Nanobody design against a thioredoxin-like protein from Gymnophiona

Target sequence: MVVREITSEEMFHQVLMMSYGTPVIAIFKASWCGACNSIIPYFHDLSNQFNGFLFLEIDVNKVQVLFDSFGIGLYPTFILFKGGYKRSEFNGADPSRLQAEIENLNNY

Starting nanobody: EVQLVESGGGLVQAGGSLRLSCAASGSISGFSYMGWYRQAPGKQRVVVASISGSGSTTYSNSVKGRFTISRDNAKNTVYLQMNSLKPEDTAVYYCWLIGKQYNVYWGQGTQVTVSS

Predicted starting complex, target first:
Amino acid sequence: MVVREITSEEMFHQVLMMSYGTPVIAIFKASWCGACNSIIPYFHDLSNQFNGFLFLEIDVNKVQVLFDSFGIGLYPTFILFKGGYKRSEFNGADPSRLQAEIENLNNY
Amino acid sequence: EVQLVESGGGLVQAGGSLRLSCAASGSISGFSYMGWYRQAPGKQRVVVASISGSGSTTYSNSVKGRFTISRDNAKNTVYLQMNSLKPEDTAVYYCWLIGKQYNVYWGQGTQVTVSS
């Protein structure tokens, strides 16, 4: 599986620490969120297309503390990291925007 | 910005001890975790120990009972006390810090060499 489910704040910290130069794309979602459920299959498809990137799923019902830390109130929200820094954050189930933001992450 | 500077590495005989320090410079208004990882020649990076803002610690199985991580919040410094050192502990040791916005900072590393 190319997409990794984050199950704790500690796991998220370790993934970020170990990612170093690897681009990281995280979806912040909820199981009851229709928009989230509509884009998740495409998120998985992108994970296969961009196999040098680390794709993460973070569920509010499992890791609420991360949603609080990032101030996330809209679902889905995507946060992109590279080189140890947050590079982009956006919300909404827009496949074209998601692909464009992932492609743009290579420019960092 | 935050810079991390490691110190305390060196050459030591098997069974000996070293204490590593990692000082964070710059303005840190809060952080989630600090820790250590190591990389031996020809091997992948491995996490050694971590410590949270509340003081909760985690150790890899290979160092449990021998290494102790601690922190001094007033000095923004994390320590790794390494006892009963073995040749397999030989590696470059790096500290890392995850800040409030989940930015990750990595140190430059300090060499630890344990001779038999």

The site combined a helical surface of the target (E9, E10, F12, H13, Q14, L16, M17, M18, L66, S69 and F70) with strand residues F81, Y85 and K86 and loop residues Y20, G83 and G84. Numbering runs sequentially along each chain and follows no antibody scheme. All structures and binding outcomes here were computed, not measured, and are presumably fair guesses.

In the starting model, the nanobody's CDR3 laid Y102 against target F12, H13, L16, S69 and F70, and V104 formed a backbone hydrogen bond with target G84. Binder S32, Y33 and I98 met target H13, while binder Y37, V47, W96 and W106 surrounded target M17. Each step made substitutions in the baseline, the best design up to that point, and was compared with it.

Step 1. With S32->T + W96->F + N103->L, computed binding went down. In the baseline, S32 in CDR1 had rested on target H13, and the CDR3 residues W96 and N103 on target M17 and Y85, respectively. The variant could not be placed reliably. A smaller ring at 96 may have covered the methionine less well, but any of the substitutions could have been responsible, and none was kept.

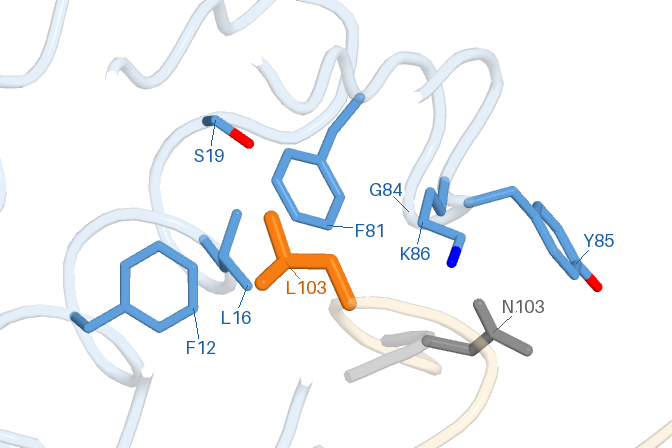
N103->L near target G84, Y85 and K86, with the variant laid onto the earlier pose; close-ups show the old side chain in gray, the new one in orange and target residues in blue. Here and below, any dashes link polar atoms that lie close in one sampled model; the text goes by what most predictions agree on, which may be fewer bonds.

Step 2. Y33->R + G99->N was predicted to bind more tightly and became the baseline. In CDR1, Y33 had packed against target H13, which R33 only grazed. Position 99 in CDR3 made no lasting target contact before or after. Elsewhere, binder S32 gained a hydrogen bond to target H13, and binder Y102 and Y105 gained packing on target E9 and Y85, while binder T58 lost its hydrogen bond to target E10. Arginine may have suited the nearby target glutamates, though its effect was not separated from that of N99.

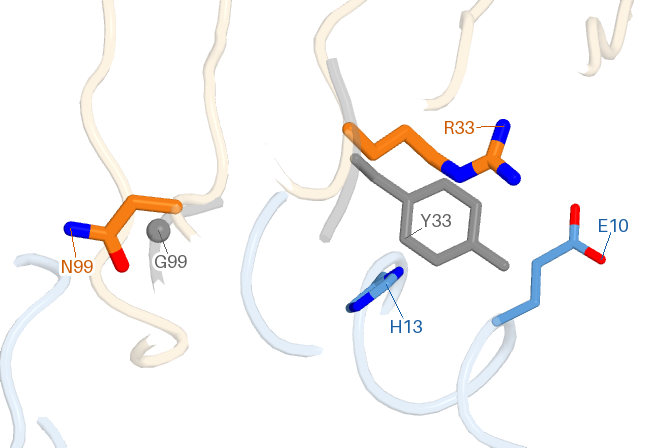
Y33->R + G99->N, shown with target E10 and H13.

Step 3. Predicted affinity fell with Y102->W. This CDR3 tyrosine had hydrogen-bonded to target E9 and S69 while lying against a largely hydrophobic patch that included F12, L16, L66 and F70. With tryptophan, the modelled pose became uncertain. Losing the hydroxyl and adding bulk may have been costly in this setting, and tyrosine stayed.

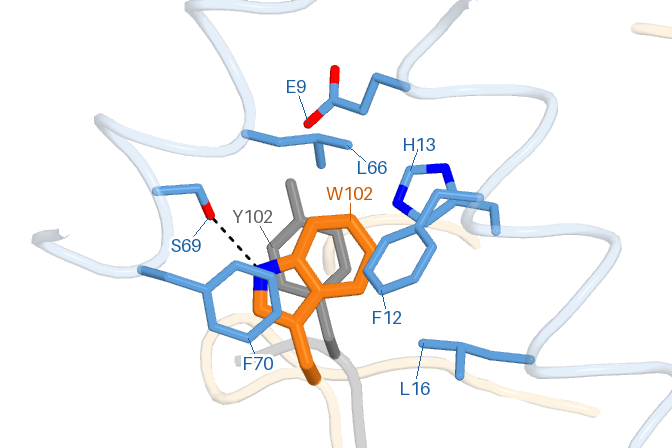
Y102->W among target E9, F12, H13, L16, L66, S69 and F70.

Step 4. S32->G + R33->H was predicted to bind more weakly and was dropped. Glycine gave up the serine's hydrogen bond to target H13, although H33 packed on that histidine where arginine had only brushed it. Binder V47 and Y102 also lost packing on target Q14 and E9. The new ring contact apparently did not make up for these losses or for the arginine's charge.

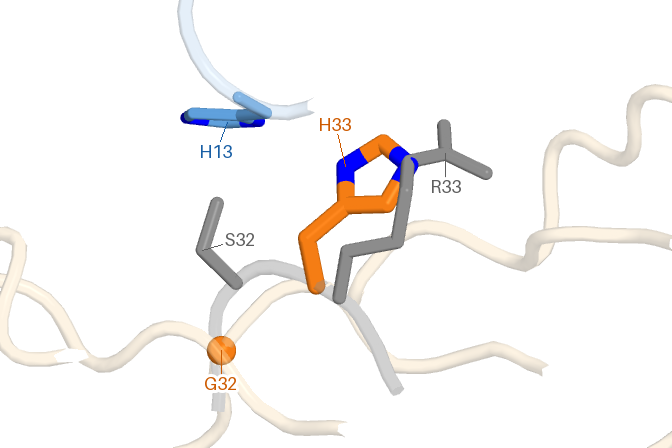
S32->G + R33->H beside target H13.

Step 5. V104->H sent computed binding sharply down, so valine was retained. This CDR3 residue had packed on target L16 and G84, with its backbone hydrogen-bonded to that of G84. The histidine variant had no dependable pose. A larger, polar ring probably fitted poorly where the two backbones came so close.

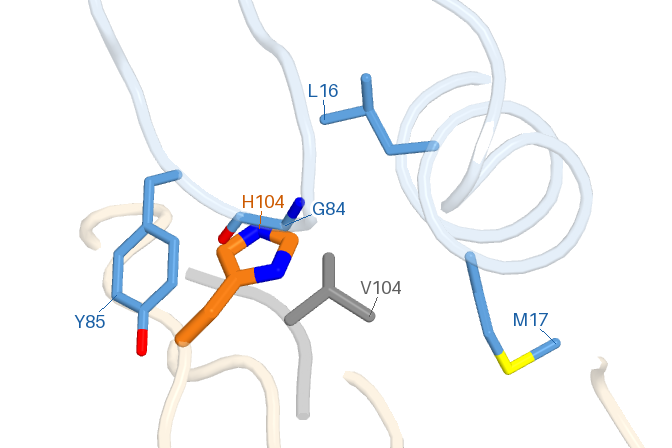
V104->H with target L16, M17, G84 and Y85.

Step 6. For S32->G + T58->Y + Y105->F, predicted affinity fell steeply, and the baseline stood. S32 had hydrogen-bonded to target H13, T58 in CDR2 had lightly touched target E10, and Y105 in CDR3 had packed on target Y85. No clear arrangement emerged for the variant. Glycine at 32 was shared with step 4, but neither step tested it alone.

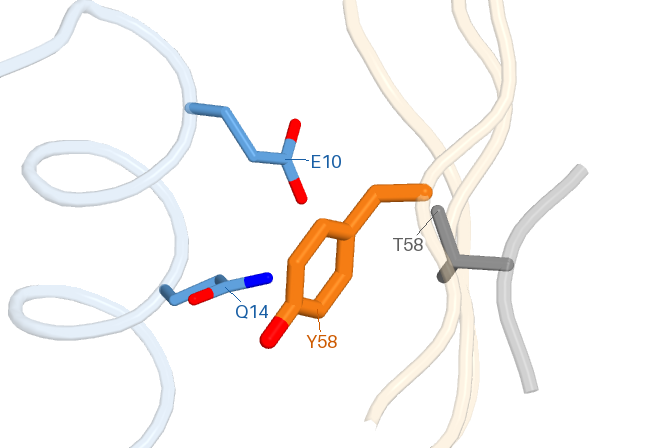
T58->Y near target E10 and Q14.

Step 7. N103->K was predicted to bind far more weakly and was discarded. Asparagine had packed against target Y85, whereas the lysine variant found no convincing position on the target. A likely reason was that it brought a long, positively charged side chain close to the target's own K86.

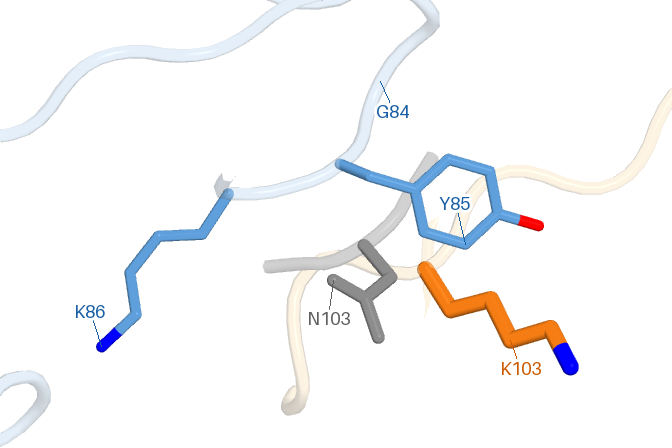
N103->K beside target G84, Y85 and K86.

Step 8. Computed binding dropped a long way with T58->I + I98->V + Y105->K, and none of these carried forward. The original residues had grazed target E10, packed on target H13 and packed on target Y85, respectively. The new contacts could not be read because the pose was unreliable. Shortening the CDR3 isoleucine and replacing an aromatic ring with a charge were both plausible causes.

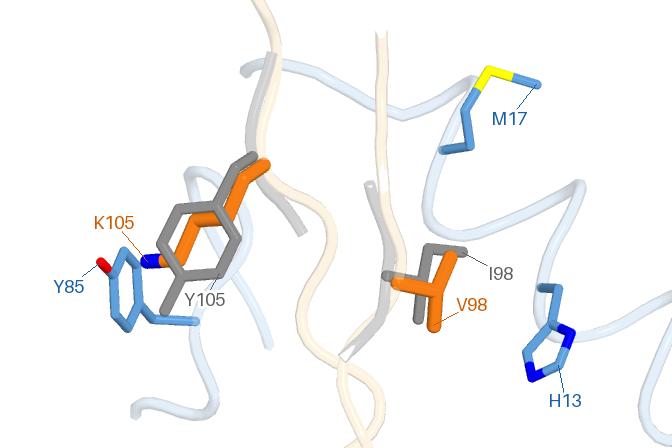
I98->V + Y105->K with target H13, M17 and Y85, the variant laid onto the earlier pose.

Step 9. W96->M + V104->Y lowered predicted affinity, leaving the baseline unchanged. W96 had covered target M17, and V104 had fitted against target L16 and G84. The variant's placement was again doubtful. Crowding at 104 would agree with step 5, although the loss of the broad tryptophan ring could also have contributed.

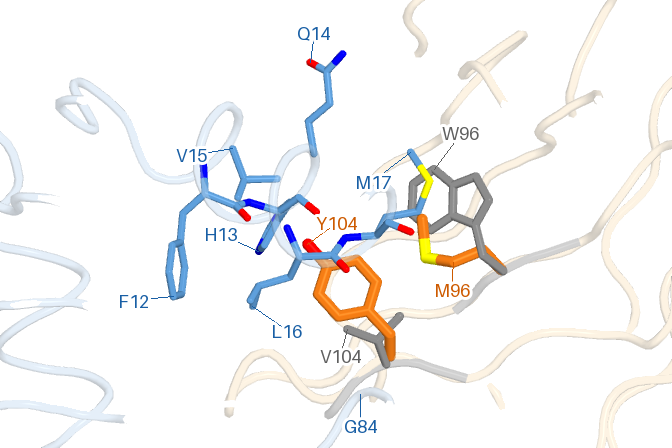
W96->M + V104->Y near target F12, H13, L16, M17 and G84, the variant laid onto the earlier pose.

Step 10. With I98->K alone, computed binding went far down, and isoleucine stayed. It had packed on target H13, close to M17, and the lysine variant did not settle into a trustworthy pose. The position probably needed nonpolar packing and offered no partner for a positive charge.

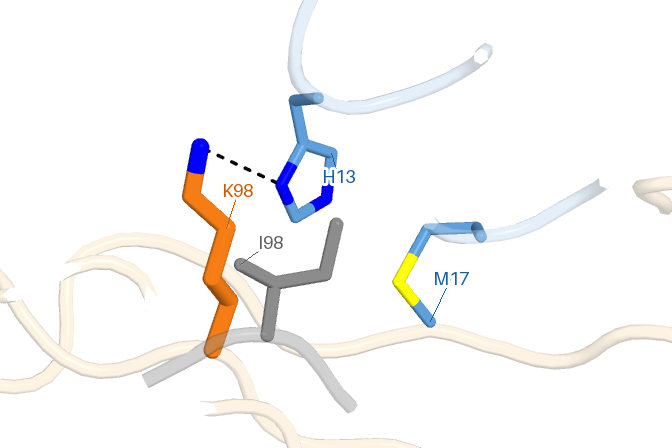
I98->K next to target H13 and M17.

Step 11. Y105->W raised predicted affinity and was carried forward. Tyrosine had packed on target Y85; tryptophan kept that packing and added a hydrogen bond to the same residue. Binder V47 gained packing on target M17, while binder E1 and S32 lost their hydrogen bonds to target Y85 and H13. The indole, which offers both a broad face and a hydrogen-bond donor, seemed to suit the target tyrosine in this pose.

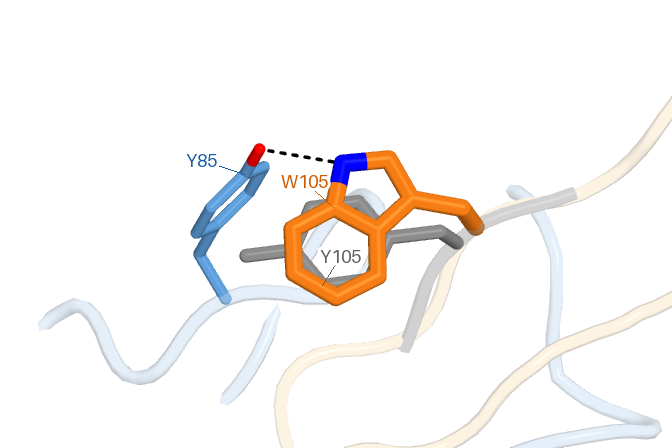
Y105->W beside target Y85.

Step 12. Computed binding went up with S32->Q + T58->P + N103->H, which formed the new baseline. Serine had only grazed target H13, and glutamine made similarly light contact with target E9, H13 and S69. P58 packed on target E10, where threonine had by then had no stable contact, and H103 kept the packing on target Y85. Binder R33 now packed on target E10 and H13 and hydrogen-bonded to H13. Binder R45 and Y102 lost hydrogen bonds to the target M18 backbone and E9, and binder V47 came off target M17. Better seating of R33 may explain the gain, but no single substitution could be credited.

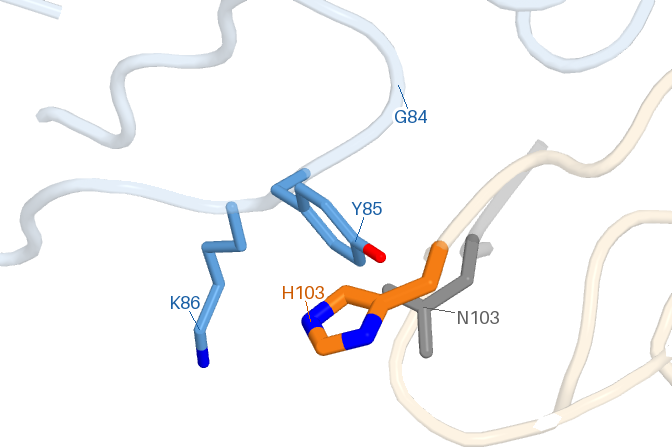
N103->H with target G84, Y85 and K86.

Step 13. I98->G + Y102->M + V104->R was predicted to bind much more weakly and was set aside. It removed the side chain lying on target H13, took the aromatic ring away from target F12, S69 and F70, and put a long, charged residue where valine had met target G84. No credible pose remained, and the cost could not be divided among the three.

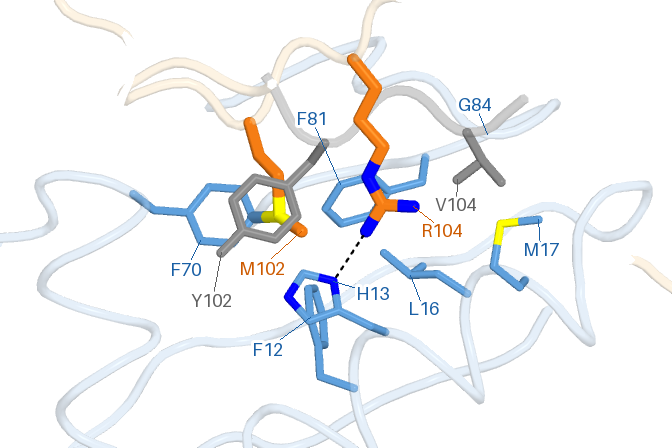
Y102->M + V104->R near target F12, H13, L16, M17, F70, F81 and G84.

Step 14. Predicted affinity declined with Y102->W + H103->Q, so neither was adopted. Tryptophan kept the packing on target F12 and F70 and extended it to H13 and L16, but lost the tyrosine's packing and hydrogen bond at S69. Q103 packed on target Y85 as histidine had, and binder Q32 gained a hydrogen bond to target H13. The contacts did not clearly explain the decline.

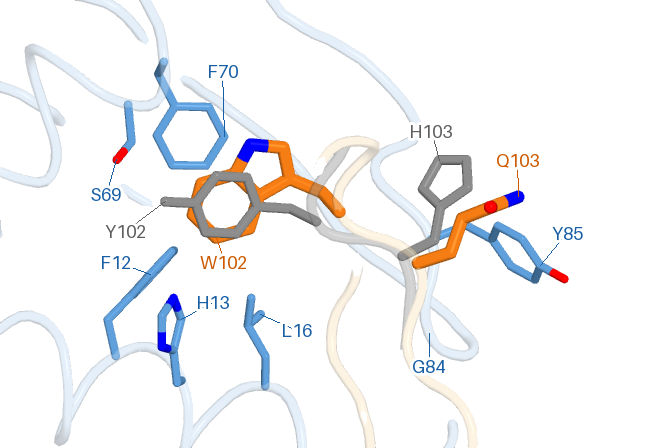
Y102->W + H103->Q with target F12, H13, L16, S69, F70, G84 and Y85.

Step 15. I98->L + Q101->E + Y102->I brought a large fall in computed binding, and the baseline held. I98 had packed on target H13, Q101 in CDR3 had brushed target K86, and Y102 had engaged target F12, S69 and F70. A glutamate might in principle pair with that lysine, but the pose was too uncertain to show it. As in step 13, position 98 had changed and position 102 had lost its ring.

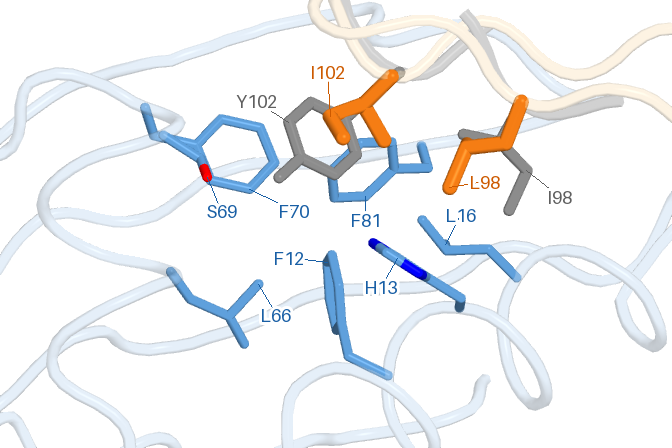
I98->L + Y102->I near target F12, H13, L16, L66, S69, F70 and F81.

Step 16. With P58->H + Y102->L + W105->L, predicted affinity fell heavily, and the variant was not kept. H58 packed on target E10 as proline had. L102 touched target F70 and F81 but lost F12 and the hydrogen bond to S69. W105 had by now been only skimming target Y85, and L105 made no persistent contact. Leucine at 102 may have covered the hydrophobic patch too poorly, though it was not tested alone.

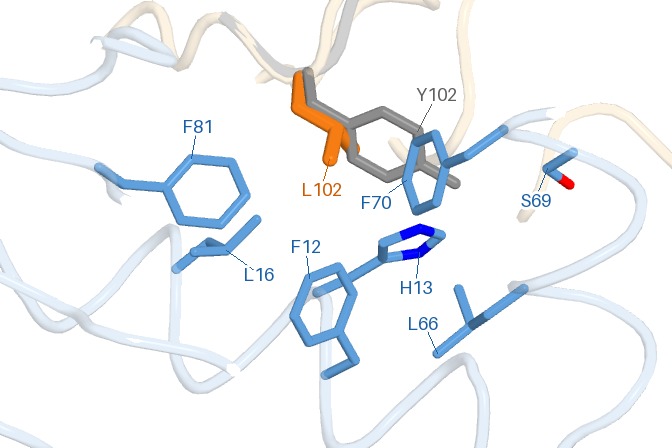
Y102->L among target F12, H13, L16, L66, S69, F70 and F81.

Step 17. Y102->W + W105->L was predicted to bind more tightly and became the baseline. W102 gave up the hydrogen bond to target S69 but kept packing on F12, S69 and F70 and added H13 and L16. L105 lost the tryptophan's faint contact with target Y85. Broader coverage of the patch may have helped. However, W102 had lowered computed binding alone in step 3 and alongside Q103 in step 14, so any benefit seemed to depend on the surrounding residues.

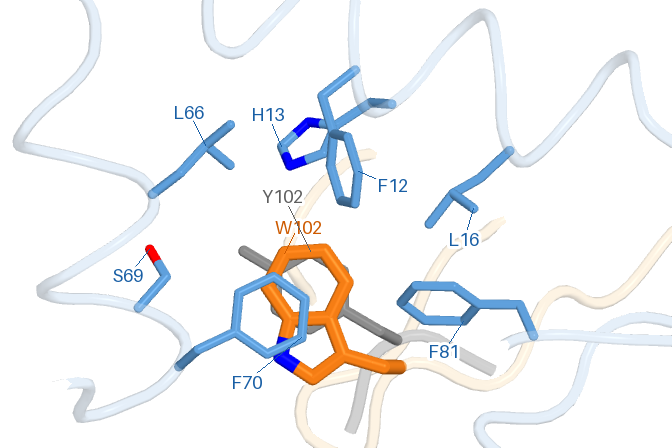
Y102->W surrounded by target F12, H13, L16, L66, S69, F70 and F81.

Step 18. Computed binding went down with Q32->R + W102->Y + H103->N, and the baseline was retained. R32 hydrogen-bonded to target S69, which glutamine had only grazed along with H13. Y102 kept most of the tryptophan's packing but missed target H13, and N103 still packed on target Y85. In the framework, binder R45 and W106 gained packing on target Y20 and G83, while binder V47 and W106 lost it on target Q14 and M17. Thinner packing along the helix may have outweighed the new hydrogen bond.

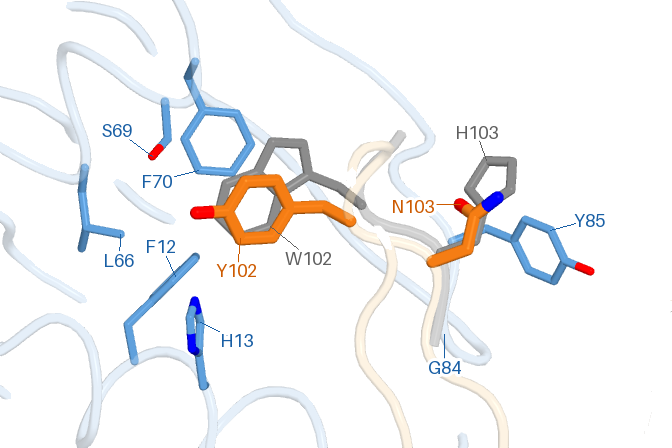
W102->Y + H103->N with target F12, H13, L66, S69, F70, G84 and Y85.

The best design overall came from step 17 and carried S32->Q + Y33->R + T58->P + G99->N + Y102->W + N103->H + Y105->L. Its predicted affinity was far above that of the starting nanobody, and its interface was modelled with confidence.

Final nanobody: EVQLVESGGGLVQAGGSLRLSCAASGSISGFQRMGWYRQAPGKQRVVVASISGSGSTPYSNSVKGRFTISRDNAKNTVYLQMNSLKPEDTAVYYCWLINKQWHVLWGQGTQVTVSS

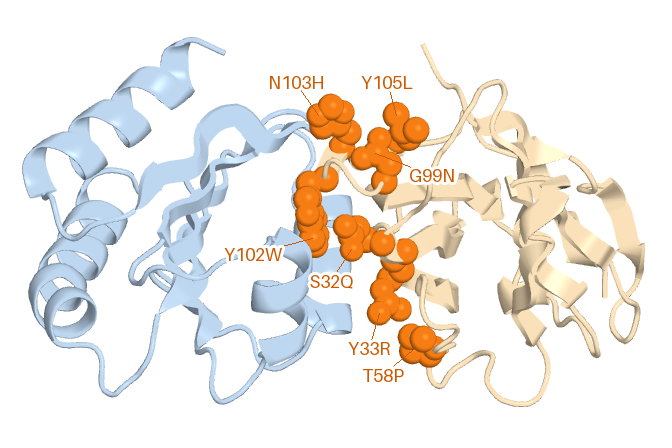
The whole final complex, with the target in pale blue, the binder in pale orange and the side chains that differ from the start as orange spheres.

Against this target, the predictions favored an aromatic residue at binder position 102, lying across target F12, H13, L16, S69 and F70. Tyrosine or tryptophan served depending on its neighbours, while methionine, isoleucine and leucine appeared only in combinations with much weaker computed binding. They also favored compact, nonpolar side chains nearby: I98 on target H13, and V104 on target L16 and G84 with its backbone hydrogen bond intact. Target M17 remained enclosed by binder Y37, W96 and W106, the last also bonding to its backbone.

At the acidic end of the site, the preferred design had R33 forming a salt bridge with target E9 and a hydrogen bond to target H13, with P58 packed on target E10. Against target Y85, the predictions accepted histidine or asparagine at 103, and a contact from 105 helped at one stage but was later dispensable. They most clearly disfavored lysine at 98 or 103 and histidine at 104, each tested alone, and no variant with a larger residue at 104 or a replacement for W96 or I98 improved computed binding.